User: Which surface of bacterial arsenate reductase does this 66-residue minibinder cover?

Target: MNKKKVAFICVHNSCRSQIAEALGKHLASDIFESYSAGTETKSQINQDAVRIMKEIYGIDMEANGQYSKLIADIPDVDIAISMGCNVGCPFIGRAFDDNWGLDDPTGKSDDDFKTVIQRIEENIIELKKRLSENK

Starting binder: GEKSAMELLMDLIEAVEGASLKEGVRLYARFMAELKRRGYSPEALFMFYEMLQAALAEIQEERRRR

A model of the two together, with the target as the first chain:
């Protein structure tokens, strides 16, 4: 059975989509493969996200090889999910299959990061459940 | 006269449906550049983006049901 490939997309691939990739790999790698990308890149992943993911989940996103990359840098995926849509939402050559509508916590409090991370975790669990039922 | 923004959007939807992902991204960039040249506001550009997304999502959903 071929696992579904899932891509999590935001503009810079530095915060929300990286968290989603990490949580997908941590919670759902038995059901789907997780990737992330952006339409633009940053030289590094959001460092508050890196710190908080270590604190809450013991996940070291940088040690796991995660980095900000373009859509062209990941494989073709079965499912593409937008982290949220503002003016200038990215276009990846096809429609997104879902939009999680997450606030961007960049530059905000640790509580704002934790809220977004919790929402991503809930969405990953729901996605895993849905894809498990479809085999 | 030149094509309306809605006619350009309809052409884009049709062209992207048959294109590779990379070509679709290029076609989209040309479309948005043309609308910017015509003076559309960022809010209007977002509206056209949403129309494109919705149309392609409907097409992709219909293909999965075949």
């Amino acid at each position: 059975m071929n696992k579904k490939k899932v891509a999590f997309i935001c503009v810079h691939n530095s915060c929300r989509s990286q968290i989603a990739e990490a949580l997908g790999k941590h919670l759902a790698s038995d059901i789907f493969e997780s990737y992330s990308a952006g339409t633009e890149t940053k030289s590094q992943i959001n460092q508050d996200a890196v710190r908080i993911m270590k604190e809450i989940y013991g996940i070291d996103m940088e040690a796991n090889g995660q980095y900000s990359k373009l859509i062209a840098d990941i494989p073709d995926v079965d499912i593409a999910i937008s982290m949220g849509c503002n003016v200038g939402c990215p276009f990846i050559g096809r429609a997104f299959d879902d939009n999680w509508g997450l606030d961007d916590p960049t530059g905000k409090s640790d509580d704002d990061f934790k809220t977004v991370i919790q929402r991503i975790e809930e969405n990953i669990i729901e996605l895993k459940k849905r894809l498990s039922e479809n085999k | 006269g030149e094509k309306s923004a809605m006619e350009l959007l309809m052409d884009l939807i049709e062209a992207v449906e048959g294109a590779s992902l990379k070509e679709g991204v290029r076609l989209y960039a040309r479309f948005m550049a043309e609308l910017k040249r015509r003076g559309y506001s960022p809010e209007a550009l977002f509206m056209f983006y949403e129309m494109l997304q919705a149309a392609l999502a409907e097409i992709q959903e219909e293909r999965r049901r075949r």

Reply: It covers a loop running from target Cys85 to Asp97. Binder Val16, Tyr28, Tyr49, Leu52 and Leu56 gather around target Phe91, while binder Tyr49, Gln53 and Gln60 hydrogen-bond to the loop's backbone. All structures and binding outcomes here are computational estimates, not measurements.

User: Which direction does affinity move with p.Arg64Glu in the binder?

Reply: Downward, by prediction. Arg64, on helix 3, forms a salt bridge with target Asp97, though it also lies near target Arg94. The glutamate variant cannot be placed reliably, plausibly because attraction to Asp97 becomes repulsion. The starting design remains the current lead.

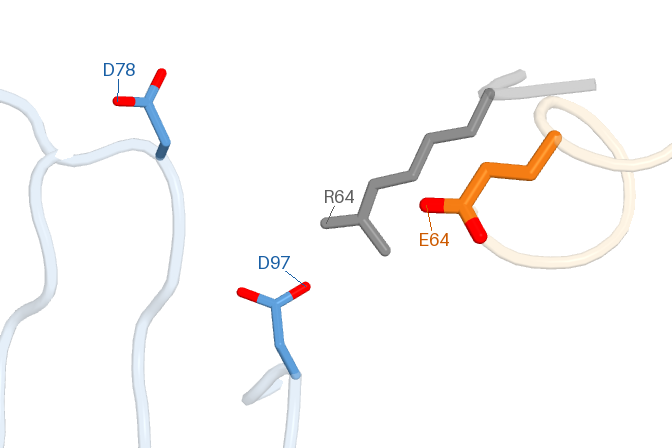
Binder p.Arg64Glu is shown with the old side chain gray, the new one orange, and target Asp78 and Asp97 blue. These views use one predicted model apiece and draw its polar contacts as dashes; the text counts only contacts that most of the models share.

User: Which way does binding move with p.Gln60Val?

Reply: Downward, in the model. Gln60, on helix 3, rests against target Ala95 and hydrogen-bonds to its backbone. Valine's side chain cannot make that bond, which may be why no dependable complex emerges.

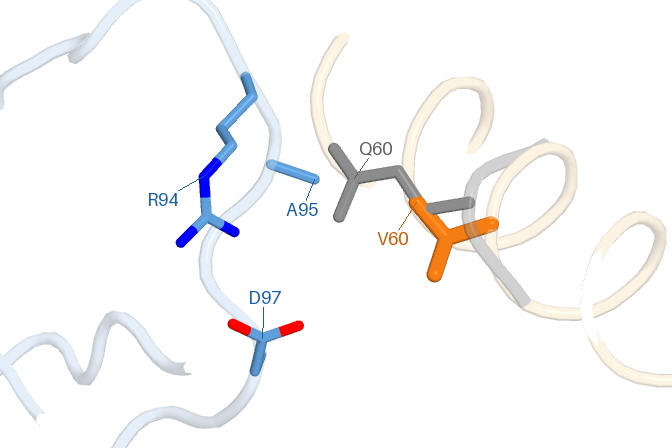
Binder p.Gln60Val is overlaid on the earlier pose beside target Arg94, Ala95 and Asp97.

User: Does p.Gln53Trp improve binding, or is it a liability?

Reply: It's a predicted liability. Gln53, on helix 3, touches target Ala95 and hydrogen-bonds to the backbone of target Phe96. The variant's placement is uncertain; a rigid indole may be too bulky here.

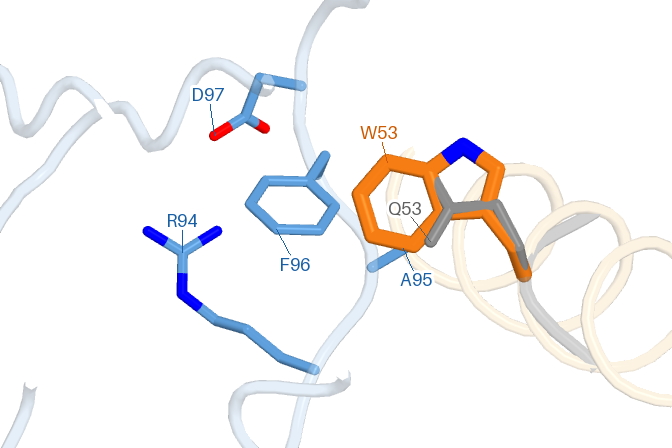
Binder p.Gln53Trp is overlaid on the earlier pose beside target Arg94 through Asp97.

User: Is the p.Tyr28Ile design worse at binding than the current lead?

Reply: Yes, it is predicted to be worse. Tyr28, on helix 2, lies against target Phe91. Isoleucine yields no trustworthy arrangement, perhaps because it lacks the ring's reach and flat face.

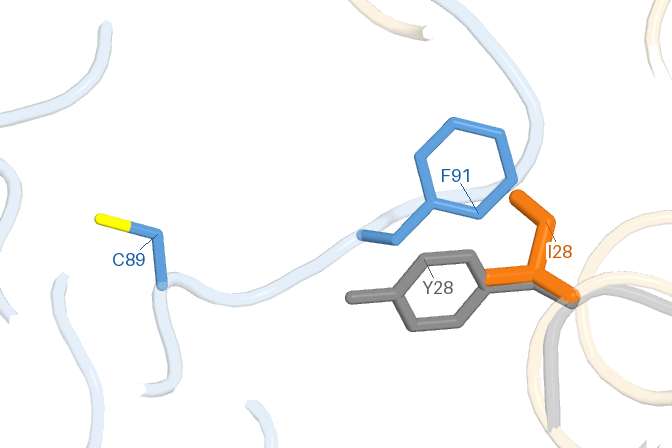
Binder p.Tyr28Ile is overlaid on the earlier pose beside target Cys89 and Phe91.

User: Do p.Leu52Lys and p.Gln60Glu together disrupt association?

Reply: Yes, modelled association is disrupted, with no clear binding mode. On helix 3, lysine puts a charge where Leu52 meets target Phe91, and glutamate removes the amide that bonds to target Ala95. Either could be responsible.

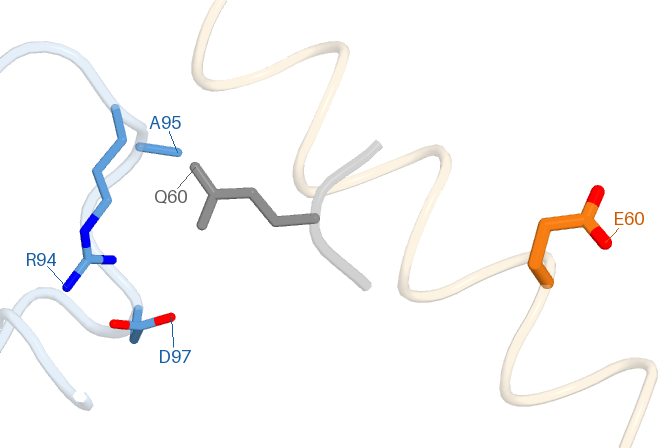
Binder p.Gln60Glu is overlaid on the earlier pose beside target Arg94, Ala95 and Asp97.

User: With p.Leu21Arg, is binding tightened or loosened?

Reply: Tightened, by the look of the prediction. Leu21, on helix 2, contacts target Gly93 and Arg94. Arginine still leans on Arg94 but brings like charges together, so these contacts don't explain the gain. This design becomes the current lead.

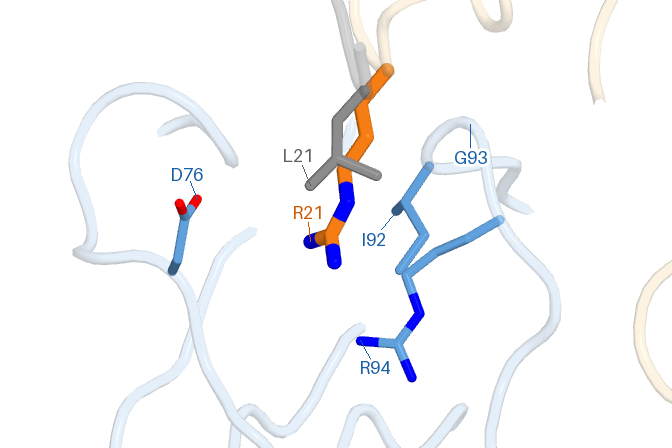
Binder p.Leu21Arg appears with target Asp76, Ile92, Gly93 and Arg94.

User: Where does affinity go with p.Gln60Ile?

Reply: Sharply downward, as computed, and the binder has no reliable position. Like valine, isoleucine is branched near the backbone and cannot replace the hydrogen bond to target Ala95, a likely cause.

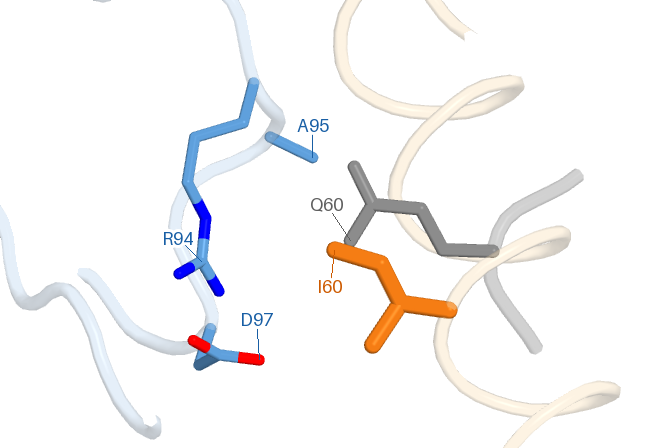
Binder p.Gln60Ile appears with target Arg94, Ala95 and Asp97.

User: Which direction does binding move with p.Tyr49Asn?

Reply: Far downward, by prediction. Tyr49, on helix 3, covers target Cys89 and Pro90 and hydrogen-bonds to the Pro90 backbone. Asparagine is probably too short to do the same, and the complex is left unresolved.

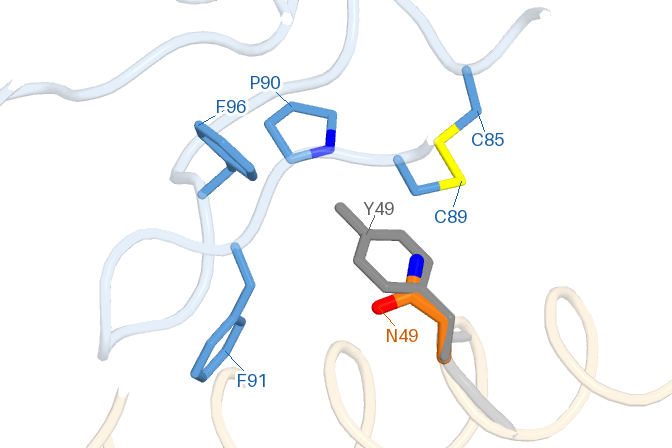
Binder p.Tyr49Asn is overlaid on the earlier pose beside target Cys89, Pro90 and Phe91.

User: Is p.Gln53Met an improvement or a liability?

Reply: Neither; it's modelled as roughly neutral. The hydrogen bond to target Phe96 gives way to nonpolar contact with target Phe91, apparently an even trade. The current lead keeps Gln53.

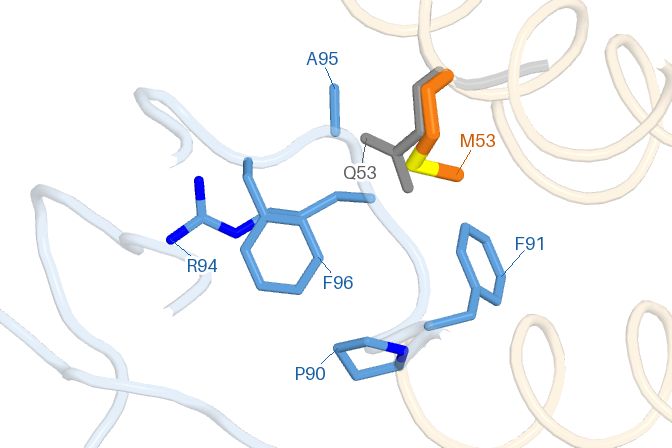
Binder p.Gln53Met appears with target Phe91, Ala95 and Phe96.

User: Does the p.Gln60Leu design bind worse than the current lead?

Reply: Yes, it is expected to. Leucine loses the hydrogen bond to target Ala95 and only grazes that residue and target Arg94 and Asp97, seemingly too little to compensate.

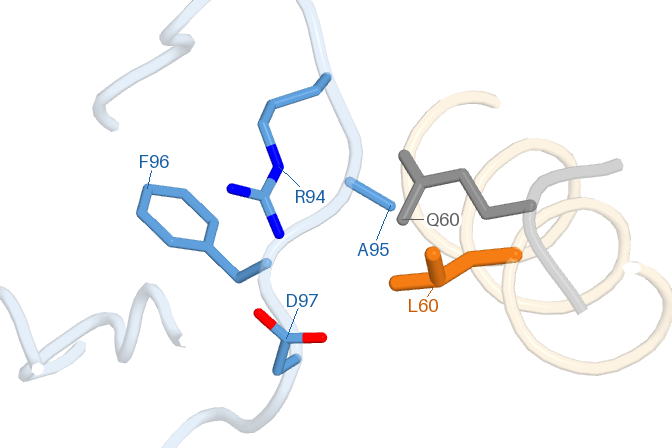
Binder p.Gln60Leu appears with target Arg94 through Asp97.

User: Does p.Tyr49Trp disrupt association with the target?

Reply: No, predicted association is promoted. Tryptophan keeps the hydrogen bond to target Pro90 and the contact with Cys89, while trading packing against Pro90 for target Cys85 and Phe96. Its larger ring system probably covers more nonpolar surface while still offering a donor. Trp49 joins the current lead.

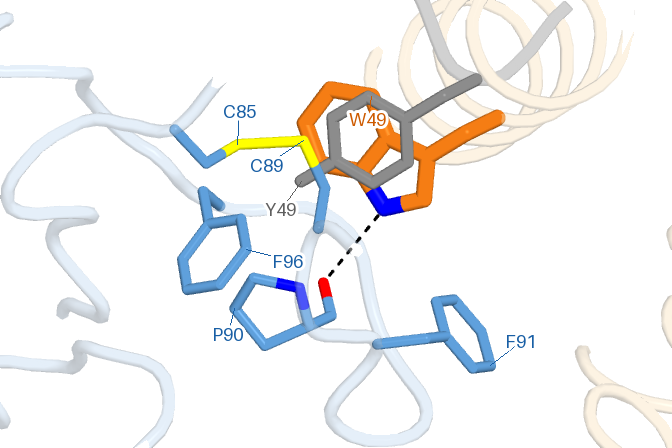
Binder p.Tyr49Trp appears with target Cys85, Cys89, Pro90 and Phe96.

User: Does p.Glu17Ala tighten or loosen binding?

Reply: It tightens it, going by the model. Neither residue at this helix 1 position makes a lasting contact with the target, so the interface offers no explanation. Alanine's preference for helices might help. Ala17 is carried forward.

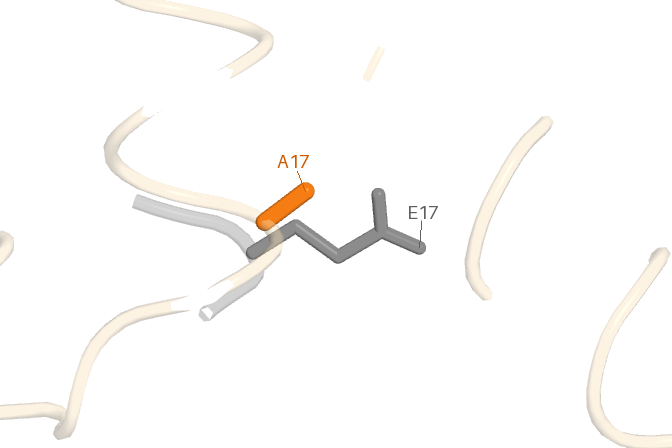
Binder p.Glu17Ala appears with no target residue near enough to draw.

User: Which direction does affinity move with p.Leu52Asp?

Reply: Steeply downward, in the prediction. Leu52 gives target Phe91 a hydrophobic neighbour, whereas a short, charged aspartate is probably costly to bury there. No convincing complex is found.

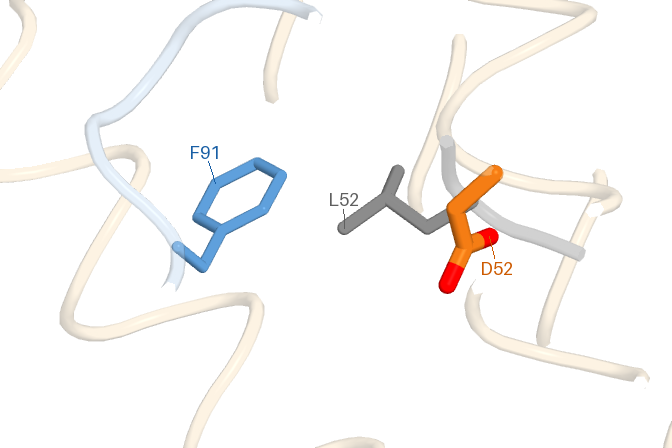
Binder p.Leu52Asp appears with target Phe91.

User: Where does binding go with p.Gln53Asp?

Reply: Downward, as modelled. Aspartate still hydrogen-bonds to the backbone of target Phe96 and also touches target Ala95, so the contacts don't account for the loss. Partly burying a charge may be the cost.

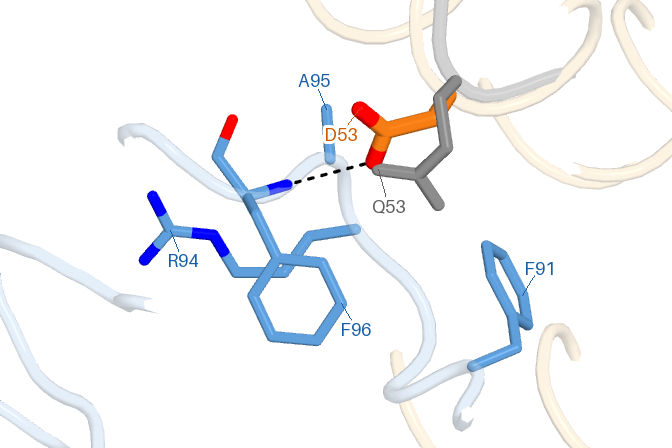
Binder p.Gln53Asp appears with target Phe91, Arg94, Ala95 and Phe96.

User: Do p.Val25Ile and p.Phe46His together improve binding, or are they a liability?

Reply: They improve predicted binding. On helix 2, Ile25 retains valine's contact with target Ile92 and, one carbon larger, also reaches target Ile71. On helix 3, Phe46 lies against target Asn86 and Cys89 in the current lead; histidine gives up Cys89 but adds a hydrogen bond to the Asn86 backbone.

Elsewhere, binder Arg21 gains contact with target Ile71 and a backbone hydrogen bond to target Ile74, and binder Gln53 touches target Ala95 again. Neither substitution can be credited alone, and both are kept.

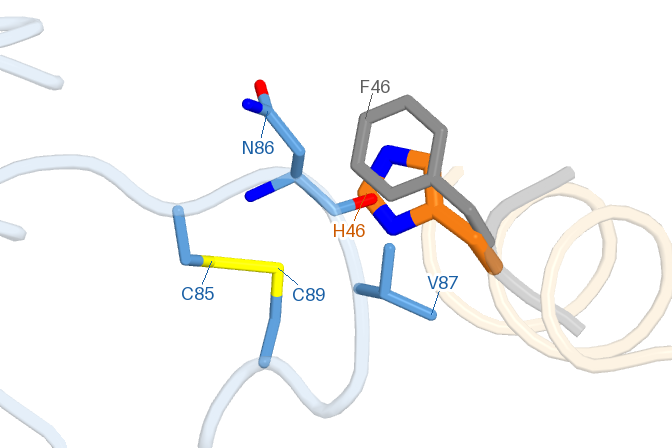
Binder p.Phe46His appears with target Cys85, Asn86, Val87 and Cys89.

User: Is the p.Leu56Trp design worse at binding than the current lead?

Reply: Yes, far worse by prediction. Leu56, on helix 3, nestles among target Phe91, Arg94 and Ala95. Tryptophan likely overfills that space, and the binder can no longer be positioned with confidence.

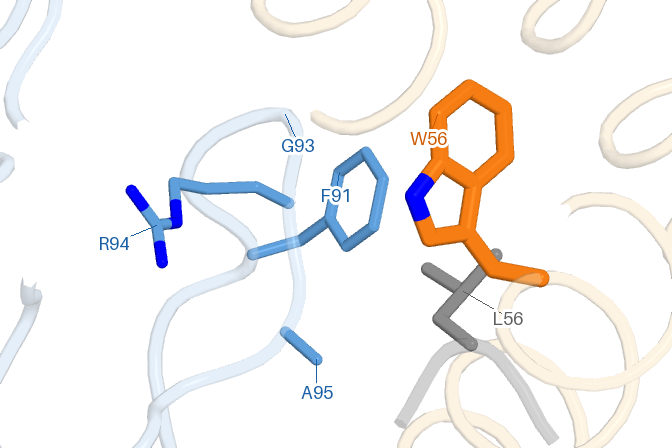
Binder p.Leu56Trp appears with target Phe91, Gly93, Arg94 and Ala95.

User: Which design is best overall?

Reply: The one combining p.Glu17Ala, p.Leu21Arg, p.Val25Ile, p.Phe46His and p.Tyr49Trp, which is predicted to bind far better than the start.

Its sequence is: GEKSAMELLMDLIEAVAGASRKEGIRLYARFMAELKRRGYSPEALHMFWEMLQAALAEIQEERRRR

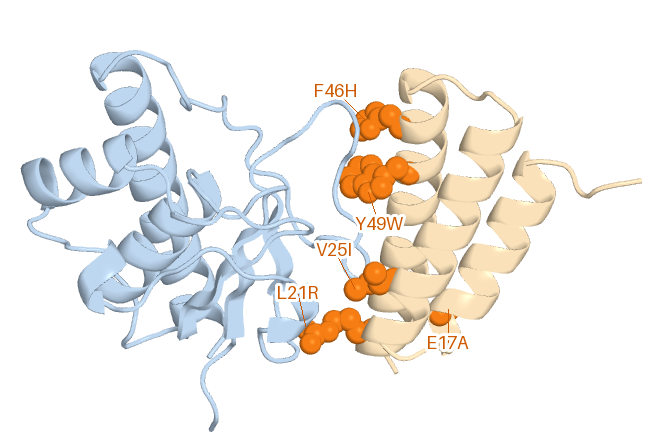
The final complex shows the target in pale blue and the binder in pale orange, with substituted side chains as orange spheres.

User: What does this target want from a binder?

Reply: The predictions favor a hydrophobic cradle for target Phe91, made of binder Val16, aromatic Tyr28, Leu52 and Leu56. Around it, they favor side chains that both pack and hydrogen-bond to the target's backbone: binder His46 bonds to Asn86, Trp49 to Pro90, Gln53 to Phe96 and Gln60 to Ala95. Position 49 does best with a large aromatic donor and position 60 with glutamine, while position 53 also tolerates methionine.

On helix 2, nonpolar Ile25 bridges target Ile71 and Ile92. In the final model, the long, positive Arg21 bonds to the backbone of target Ile74 and Pro75 and forms a salt bridge with target Asp76.

The predictions argue against charge at binder position 52, tryptophan at 53 or 56, aspartate at 53, aliphatic residues at 60, and replacing the rings at 28 or 49 with smaller side chains. They also disfavor glutamate at 64, although Arg64 is not among the final contacts.